How a small helical binder meets a sigma factor

What does a binder have to cover here? The surface is built mostly from helices. Valines, leucines and tyrosines give it greasy patches, while arginines, a lysine and a few acids and serines add charge and polarity around them. It belongs to a sigma-70 family RNA polymerase sigma factor from Actinomycetes, perhaps one domain of it. Such proteins guide RNA polymerase to promoters.

The binder is a minibinder of 65 residues with three helices and a short tail. Every structure and every binding outcome described here is inferred by computation, not observed in an experiment.

Target sequence: MSEPVNERLRELLAQCAEGNQDAFRALYDHLAPVVFGVALRVLRDRSLAEETAQEVLLTVWRTADRFDPARGSVLGWASTMSHRRAVDVVRSVQSQRRRDHAEGVRSAVPVAAEVEEMVVMGDDAAAVRRCLEGLSTPEREAVQLAYYQGRSYREVAQESGTPEGTVKSRIRTALKRLAACLGVRR

Starting binder, the first template: MSELAERLESLFYAFFRGDGKTPEELRRIRRELKDLFLEFAATSSDDDEVEEYMFFFFSLYLPPF

Co-folded model of the target and the binder:
């Protein structure tokens, strides 16, 4: 268990915001496997995930001064950025790049082969899909916009014509229902 | 609640880093992550905190596009 990792990442990001390039090198080494893995889960294409991860990490550098530690963690911030960027990439290349398929280019991003394999191959996808079908229509729509289309709660509220507080409660209720359906304790 | 969040982050970080872990250890961490996140989502009172960690769960467990 590595409790200091959160504090270390915050320190490195603060130094990045001050322009410290050595801190960015260290932060990159910590974050790259996570950012790549999150992108790979969405893209299922190593070459696209590598490109996405590099773009996200450069954005982390360029926007380091915008991180708000009161709102969350560096890891959460970077992971969300990776997910949302990967969603945008899927939508922009979905009809063209998928026909061109991945080239299998090896990445400089250091990710353990066992982790990459688990991200691509295995999960509880069928069980999760069944549980998603058990949500109410508004709950499922909120999850669709937030996760599958990469929208923030505010954006979901705008697109659905619903108060932001209602969106937050729908997402929270949806997650509670998913937890119950998936069996929090097995 | 912040204890659950710290636990979640540590496991999420360890999983993707993979440093020296066997496939069985990684599968165990992934299962623990699912259970811990679902507990966090069910019990947290802070909607902004839940939104922040939603993508950890979704990145591992919801079906891809």
């Amino acid at each position: 268990m590595s409790e200091p990792v959160n504090e270390r990442l915050r320190e490195l990001l603060a130094q990045c915001a001050e322009g410290n390039q050595d801190a960015f090198r260290a932060l990159y080494d910590h974050l790259a496997p996570v950012v790549f893995g999150v992108a790979l889960r969405v893209l299922r294409d190593r070459s696209l995930a590598e490109e996405t991860a590099q773009e996200v990490l450069l954005t982390v550098w360029r926007t380091a001064d915008r991180f708000d530690p009161a709102r969350g963690s560096v890891l959460g911030w970077a992971s969300t950025m990776s997910h949302r960027r990967a969603v945008d990439v899927v939508r922009s290349v979905q009809s063209q790049r998928r026909r061109d398929h991945a080239e299998g280019v090896r990445s400089a991003v250091p990710v353990a082969a066992e982790v990459e394999e688990m991200v691509v191959m295995g999960d509880d996808a069928a069980a999760v899909r069944r549980c998603l079908e058990g949500l109410s229509t508004p709950e499922r729509e909120a999850v669709q916009l937030a996760y599958y289309q990469g929208r923030s709660y505010r954006e979901v509220a705008q697109e659905s014509g619903t108060p932001e507080g209602t969106v937050k409660s729908r997402i929270r209720t949806a997650l509670k229902r998913l937890a119950a359906c998936l069996g929090v304790r097995r | 609640m912040s204890e659950l969040a710290e636990r979640l982050e540590s496991l999420f970080y360890a999983f993707f880093r993979g440093d020296g872990k066997t496939p069985e250890e990684l599968r165990r961490i992934r299962r623990e992550l699912k259970d811990l996140f679902l507990e966090f989502a069910a019990t947290s009172s802070d909607d902004d905190e839940v939104e922040e960690y939603m993508f950890f769960f979704f990145s591992l467990y919801l079906p891809p596009f």

All mutations are in the binder. At each step, ask what the old side chain offers the target and what the new one can offer instead.

Step 1. On helix 3, what happens when an acid becomes a greasy side chain, E52L?

Prediction: E52L ranks level with the template, which stays. The E52 side chain hydrogen-bonds to the target's S73, both side chain and backbone, and rests on G72. L52 gives up those bonds and sits against G76. Leucine's nonpolar contact perhaps offsets the lost polar ones.

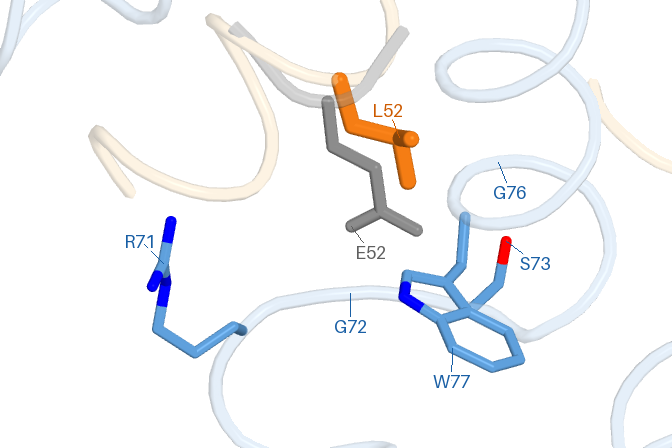
Close-up of E52L near target residues S73 and G76, with the old side chain gray, the new one orange and the target's residues blue. In every panel, a dashed line is a polar contact in that particular model; the text goes by what most predictions agree on, which may be fewer bonds.

Step 2. On helix 2, what does a larger, aromatic side chain do in L38F?

Prediction: L38F comes out plainly ahead and becomes the new template. L38 touches the target's A179 and V184. F38 still meets both and adds L175, L178 and L182. The likely reason is size: phenylalanine covers more of this greasy patch.

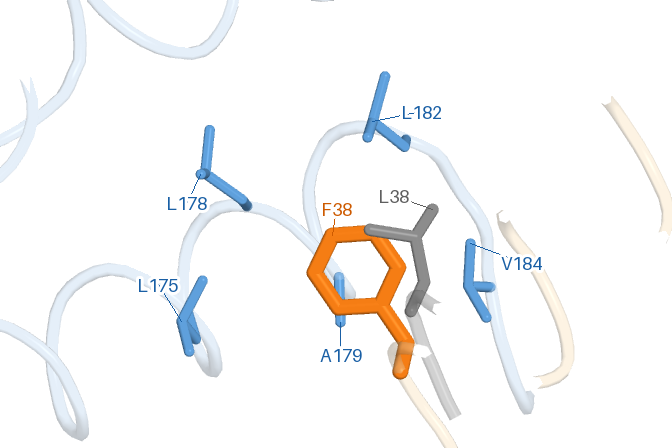
Close-up of L38F beside target residues L175, L178, A179, L182 and V184.

Step 3. What if two greasy residues turn polar together, M54T on helix 3 and F65Q in the tail?

Prediction: the pair ranks about the same, and the template stays. M54 leaves the target's Y153, I171 and L175, and T54 meets Y147 instead. F65 leaves V42, V87 and V90, and Q65 lies against Y148. So much lost greasy contact would suggest a fall, so the contacts don't explain the tie.

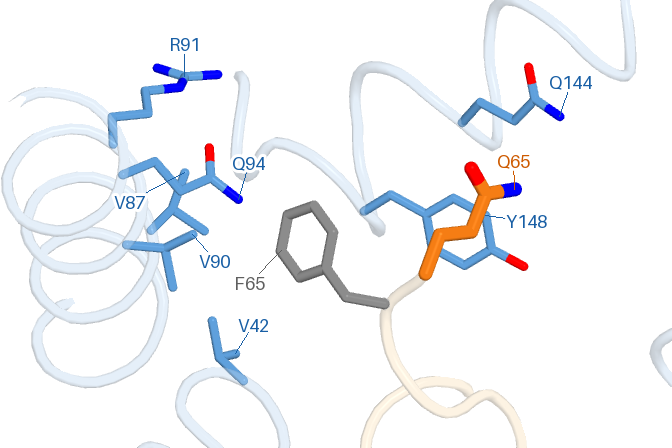
Close-up of F65Q near target residues V42, V87, V90 and Y148.

Step 4. How does trimming two side chains fare, A41G on helix 2 and F55V on helix 3?

Prediction: the pair ranks lower, and the template stays. G41 keeps the backbone hydrogen bond to the target's R172. V55 still meets S79, T80 and H83 but loses Y147. Valine's smaller size may matter, though the step doesn't separate the two mutations.

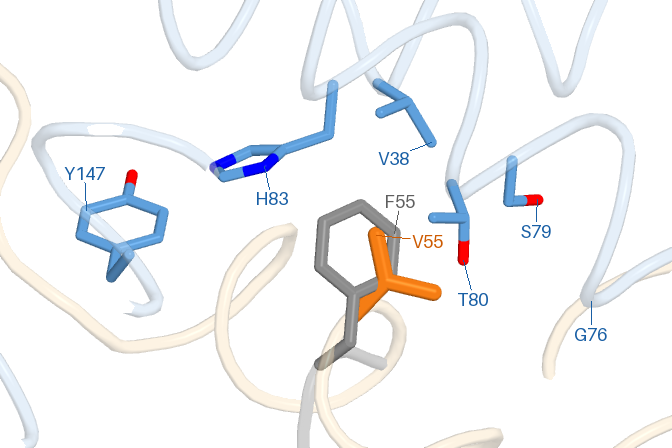
Close-up of F55V near target residues S79, T80, H83 and Y147.

Step 5. Where helix 3 runs into the tail, can two leucines become aromatic, L60Y and L62F?

Prediction: this pair falls far behind, and the template stays. Y60 keeps its backbone hydrogen bond to the target's R41. L62 packs against A125, V128, R129 and Y147, with a backbone hydrogen bond to Y147. F62 keeps only V128 among these, adding Y148 and L182. Phenylalanine's bulk may suit this spot poorly, but L60Y could share the blame.

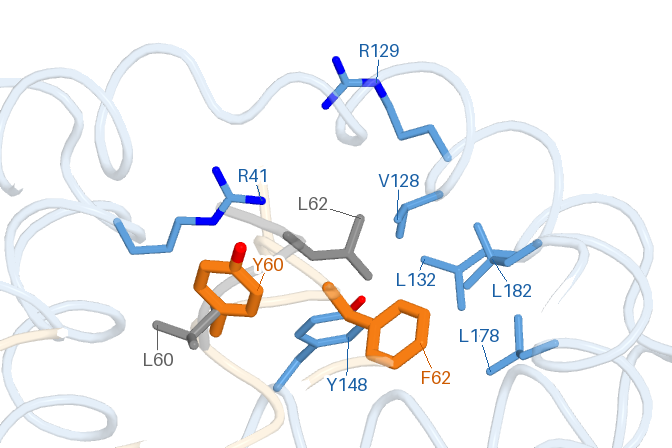
Close-up of L62F and L60Y near target residues R41, V128, R129, Y148 and L182.

Step 6. On helix 3, what if an acid becomes aromatic while a serine becomes an acid, E51F with S59D?

Prediction: no real change in rank, so the template stays. The E51 side chain hydrogen-bonds to the backbone of the target's Y153. F51 loses that bond but keeps packing on S152 and Y153, and adds A146. D59 keeps the backbone hydrogen bond to R41 and gains a side-chain one to Y147. Polar and greasy contacts may simply trade off.

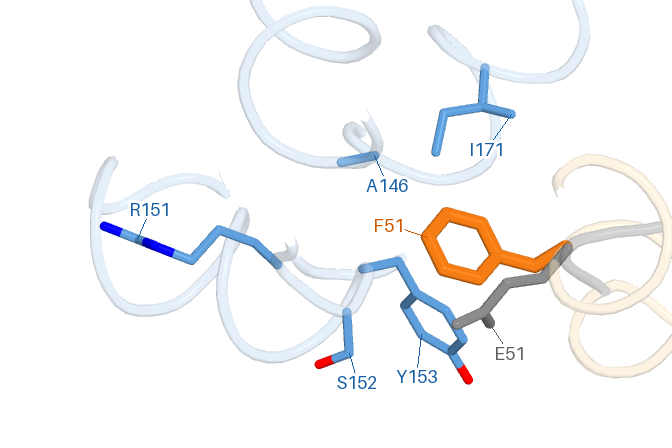
Close-up of E51F near target residues A146, S152 and Y153.

Step 7. What remains when two aromatic rings are removed, F12A on helix 1 and F55G on helix 3?

Prediction: the pair ranks far lower, and the template stays. F12 packs against the target's V34 and S79, while A12 has no lasting contact. F55 covers S79, T80, H83 and Y147, while G55 only grazes H83. Lost size is the likely cause, with no way to divide it between the two.

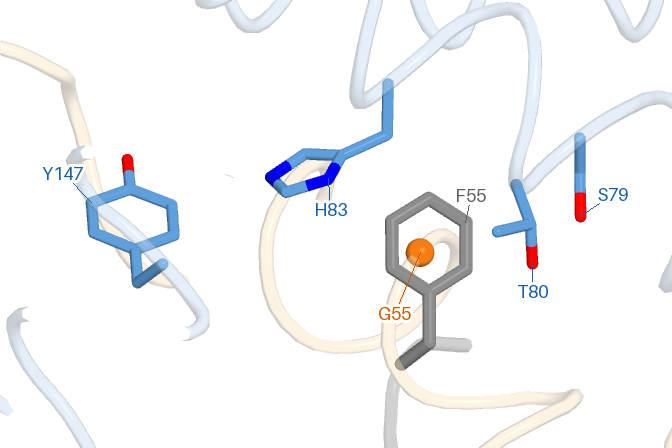
Close-up of F55G near target residues S79, T80, H83 and Y147.

Step 8. On helix 3, what if an acid becomes its neutral relative and a tyrosine becomes a methionine, E52Q with Y61M?

Prediction: the pair comes out ahead by a plain margin and is the new template. Q52 keeps the hydrogen bonds to the target's S73 and the contact with G76. M61 keeps D124 and V128, just as Y61 had them. Glutamine can hydrogen-bond without a charge, which fits the kept bonds, but these near-identical contacts don't explain the gain or say which mutation brings it.

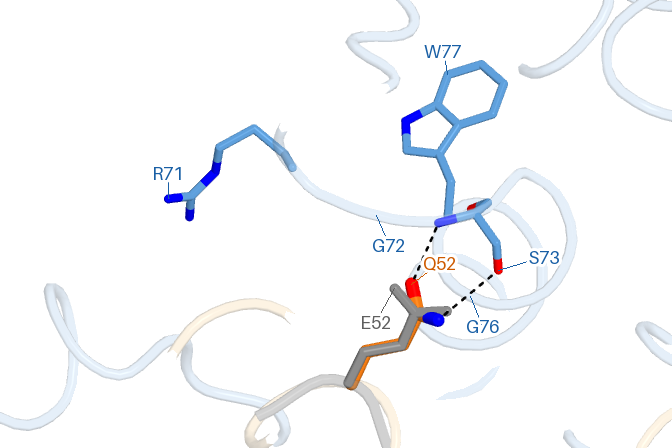
Close-up of E52Q near target residues G72, S73 and G76.

Step 9. Do two modest swaps matter, S59N on helix 3 and F65Y in the tail?

Prediction: the pair ranks about even, and the template stays. N59 keeps the backbone hydrogen bond to the target's R41. Y65 keeps V42, V90 and the backbone hydrogen bond to R44, losing only V87. Tyrosine is aromatic like phenylalanine, which may be why so little changes.

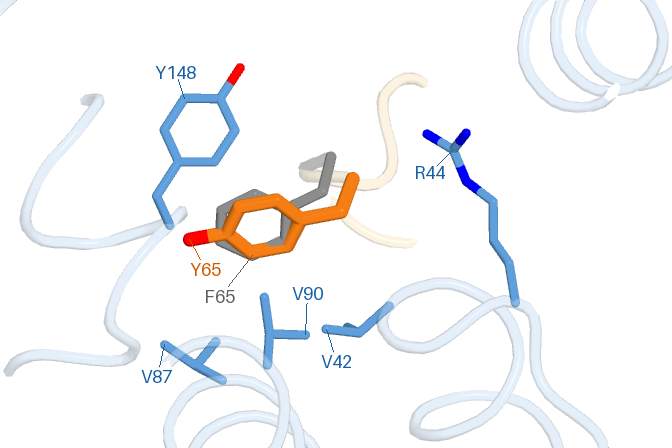
Close-up of F65Y near target residues V42, R44, V87 and V90.

Step 10. On helix 1, what if an acid turns greasy and an aromatic turns polar, E9M with F12N?

Prediction: the pair ranks far lower, so the template stays. E9 hydrogen-bonds to the target's S73 and packs on L75. M9 keeps L75 and adds N6, but loses the bond. F12 leaves V34 and S79, and N12 makes only slight contact with L75. Asparagine is smaller and polar, a likely handicap here, though E9M may contribute.

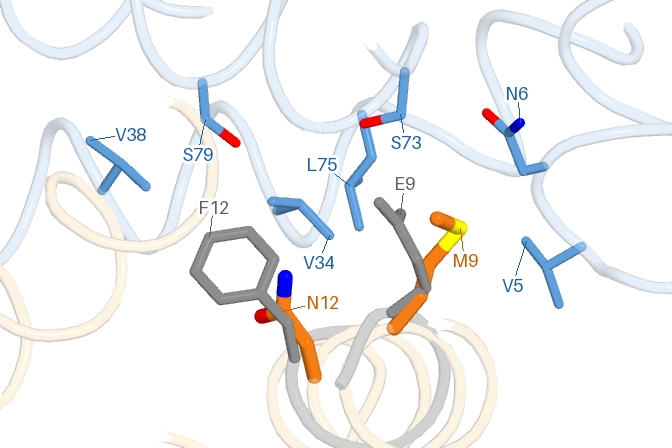
Close-up of E9M and F12N near target residues N6, V34, S73, L75 and S79.

Step 11. What follows from S45H in a loop and F56I on helix 3?

Prediction: the pair comes out behind, and the template stays. Both S45 and H45 lie at the edge of contact with the target's R172. F56 packs on L75 and G76, whereas I56 meets S79 instead. Isoleucine lacks the aromatic ring, so F56I is the likelier cause, though it isn't tested alone.

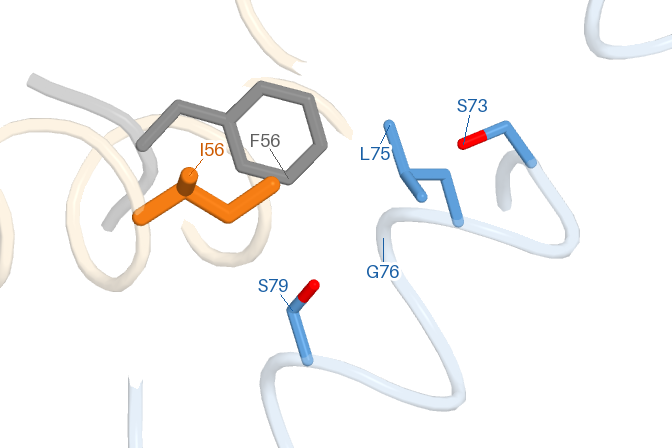
Close-up of F56I near target residues L75, G76 and S79.

Step 12. On helix 1, can an acid replace one aromatic while another replaces an arginine, F12D with R17Y?

Prediction: the pair ranks far lower, and the template stays. D12 forms a salt bridge with the target's R41 but loses V34 and S79. Y17 keeps P33 and adds F36, losing the side-chain hydrogen bond to the backbone of D29. The charge pair perhaps doesn't repay the lost greasy contact. The whole binder also shifts, so single contacts are harder to judge.

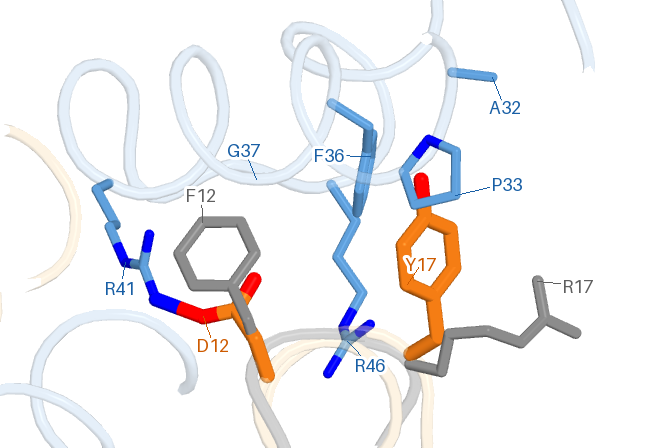
Close-up of R17Y and F12D near target residues P33, F36 and R41, with the old binder laid onto the new pose.

Step 13. On helix 3, what does one new negative charge do in V50D?

Prediction: V50D comes out far behind, and the template stays. V50 packs on the target's R172, and D50 makes a salt bridge with the same residue. Opposite charges should attract, so this contact doesn't explain the fall. Some contacts made by helix 1 disappear too, but whether they matter is unclear.

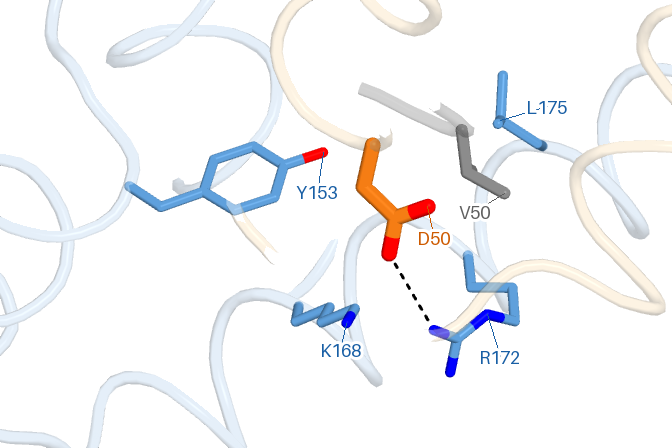
Close-up of V50D near target residues K168, R172 and L175.

Step 14. Still on helix 3, what if Q52M and M54Y come together?

Prediction: the pair ranks far lower, and the template stays. M52 loses the hydrogen bonds to the target's S73 and lies on R71 and G72. Y54 leaves I171 and L175 for A146 and Y153, with a side-chain hydrogen bond to the backbone of R151. Losing the S73 bonds is a doubtful explanation by itself, since E52L loses them and holds level. The cause stays open.

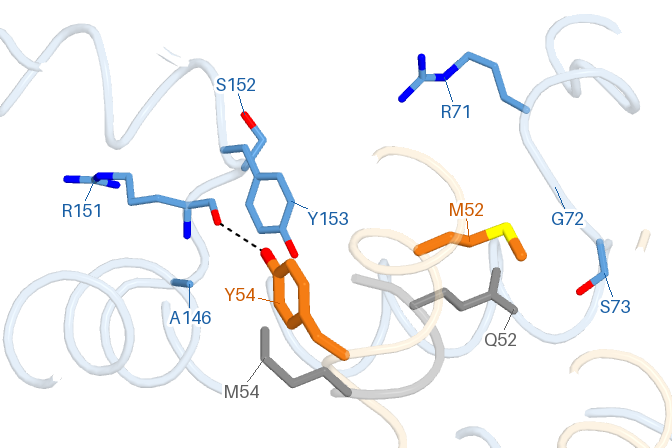
Close-up of M54Y and Q52M near target residues R71, G72, S73, A146, R151 and Y153.

Step 15. On helix 2, does the positive charge matter in K34Q?

Prediction: K34Q ranks about the same, and the template stays. K34 and Q34 both pack on the target's V184. In the template the lysine has no salt bridge to the target, so dropping its charge probably costs little.

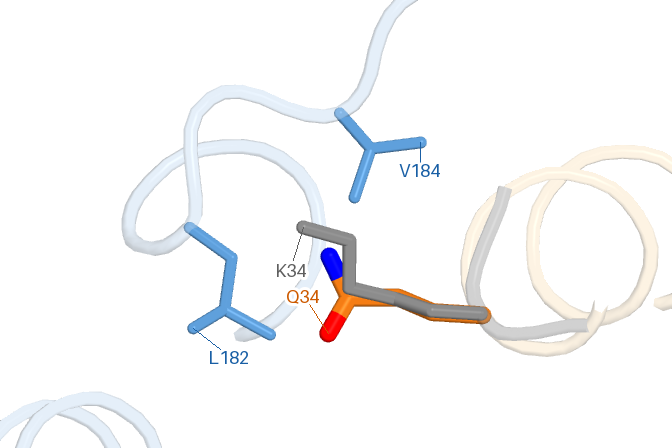
Close-up of K34Q near target residues L182 and V184.

Step 16. What if two side chains shrink at opposite ends of the chain, E9A on helix 1 and F65L in the tail?

Prediction: the pair falls far behind, and the template stays. A9 loses the hydrogen bond to the target's S73 and only brushes N6 and L75. L65 keeps V90 and adds Y148, but loses V42, V87 and the backbone hydrogen bond to R44. Alanine's short, nonpolar side chain can't replace the glutamate's bond, a possible reason, though F65L isn't ruled out.

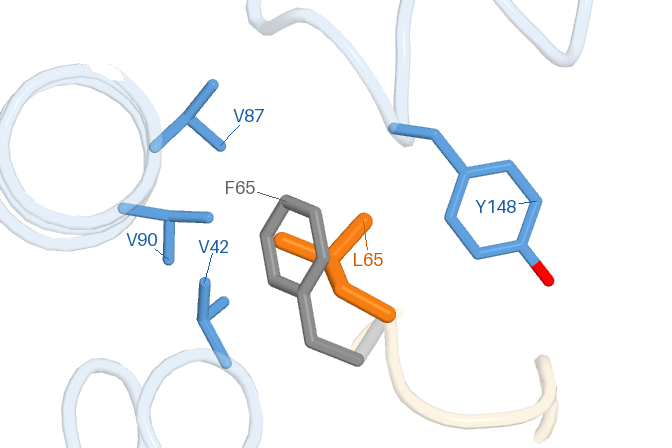
Close-up of F65L near target residues V42, V87, V90 and Y148.

Step 17. What do two new leucines bring, P23L on helix 2 and M54L on helix 3?

Prediction: the pair ranks lower, and the template stays. P23 has no lasting contact, while L23 reaches the target's E114, E117 and M118. L54 keeps I171 and L175 and adds Y153. More contact would suggest a gain, so these contacts don't explain the result.

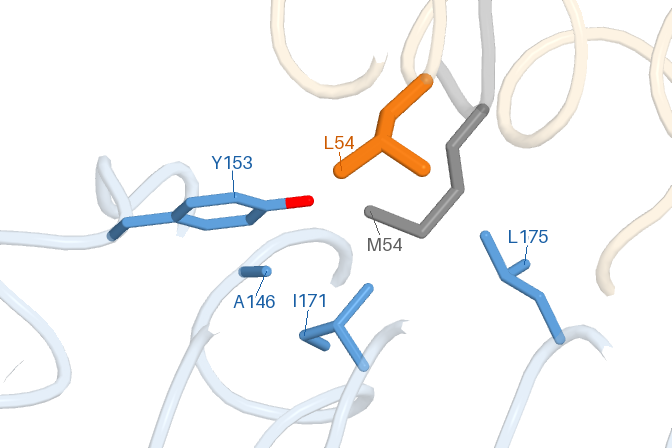
Close-up of M54L near target residues Y153, I171 and L175.

The best design overall is therefore the template from step 8, which carries L38F, E52Q and Y61M. It ranks far ahead of the starting binder in the prediction, and its modelled interface is confident.

Final binder: MSELAERLESLFYAFFRGDGKTPEELRRIRRELKDLFFEFAATSSDDDEVEQYMFFFFSLMLPPF

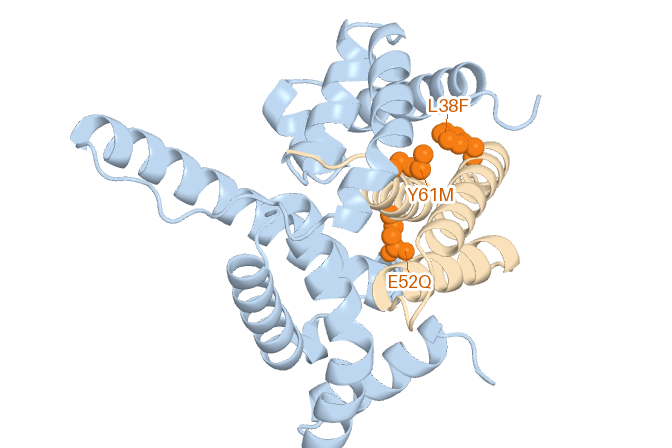
The whole final complex, with the target pale blue, the binder pale orange, and the side chains that differ from the start as orange spheres.

What does this target want from a binder? The predictions favor a large aromatic at 38, over the greasy patch from L175 to V184; that mutation is tested alone. They also favor a greasy residue at 50, where an acid alone ranks far lower despite its salt bridge.

At 12, keep phenylalanine against V34 and S79. Alanine, asparagine and aspartate all rank far lower, though each arrives with a partner. Paired steps also favor phenylalanine at 55 and 56, leucine at 62 and glutamate at 9, with less certainty about each.

At 52, glutamine holds S73 in the best design, but its own share of the gain is unknown. Leucine ties with the original glutamate, so those hydrogen bonds may not be essential. Position 54 is unsettled: threonine sits in a tie, while leucine and tyrosine sit in losing pairs.

Some places look forgiving. Position 34 tolerates losing its charge, and 51 and 59 accept changes within tied pairs. At 65, glutamine and tyrosine also sit in ties, while leucine appears in a losing pair.

What should be avoided? Shrinking the aromatics that face the target, and trusting a new salt bridge or extra contact to pay for itself.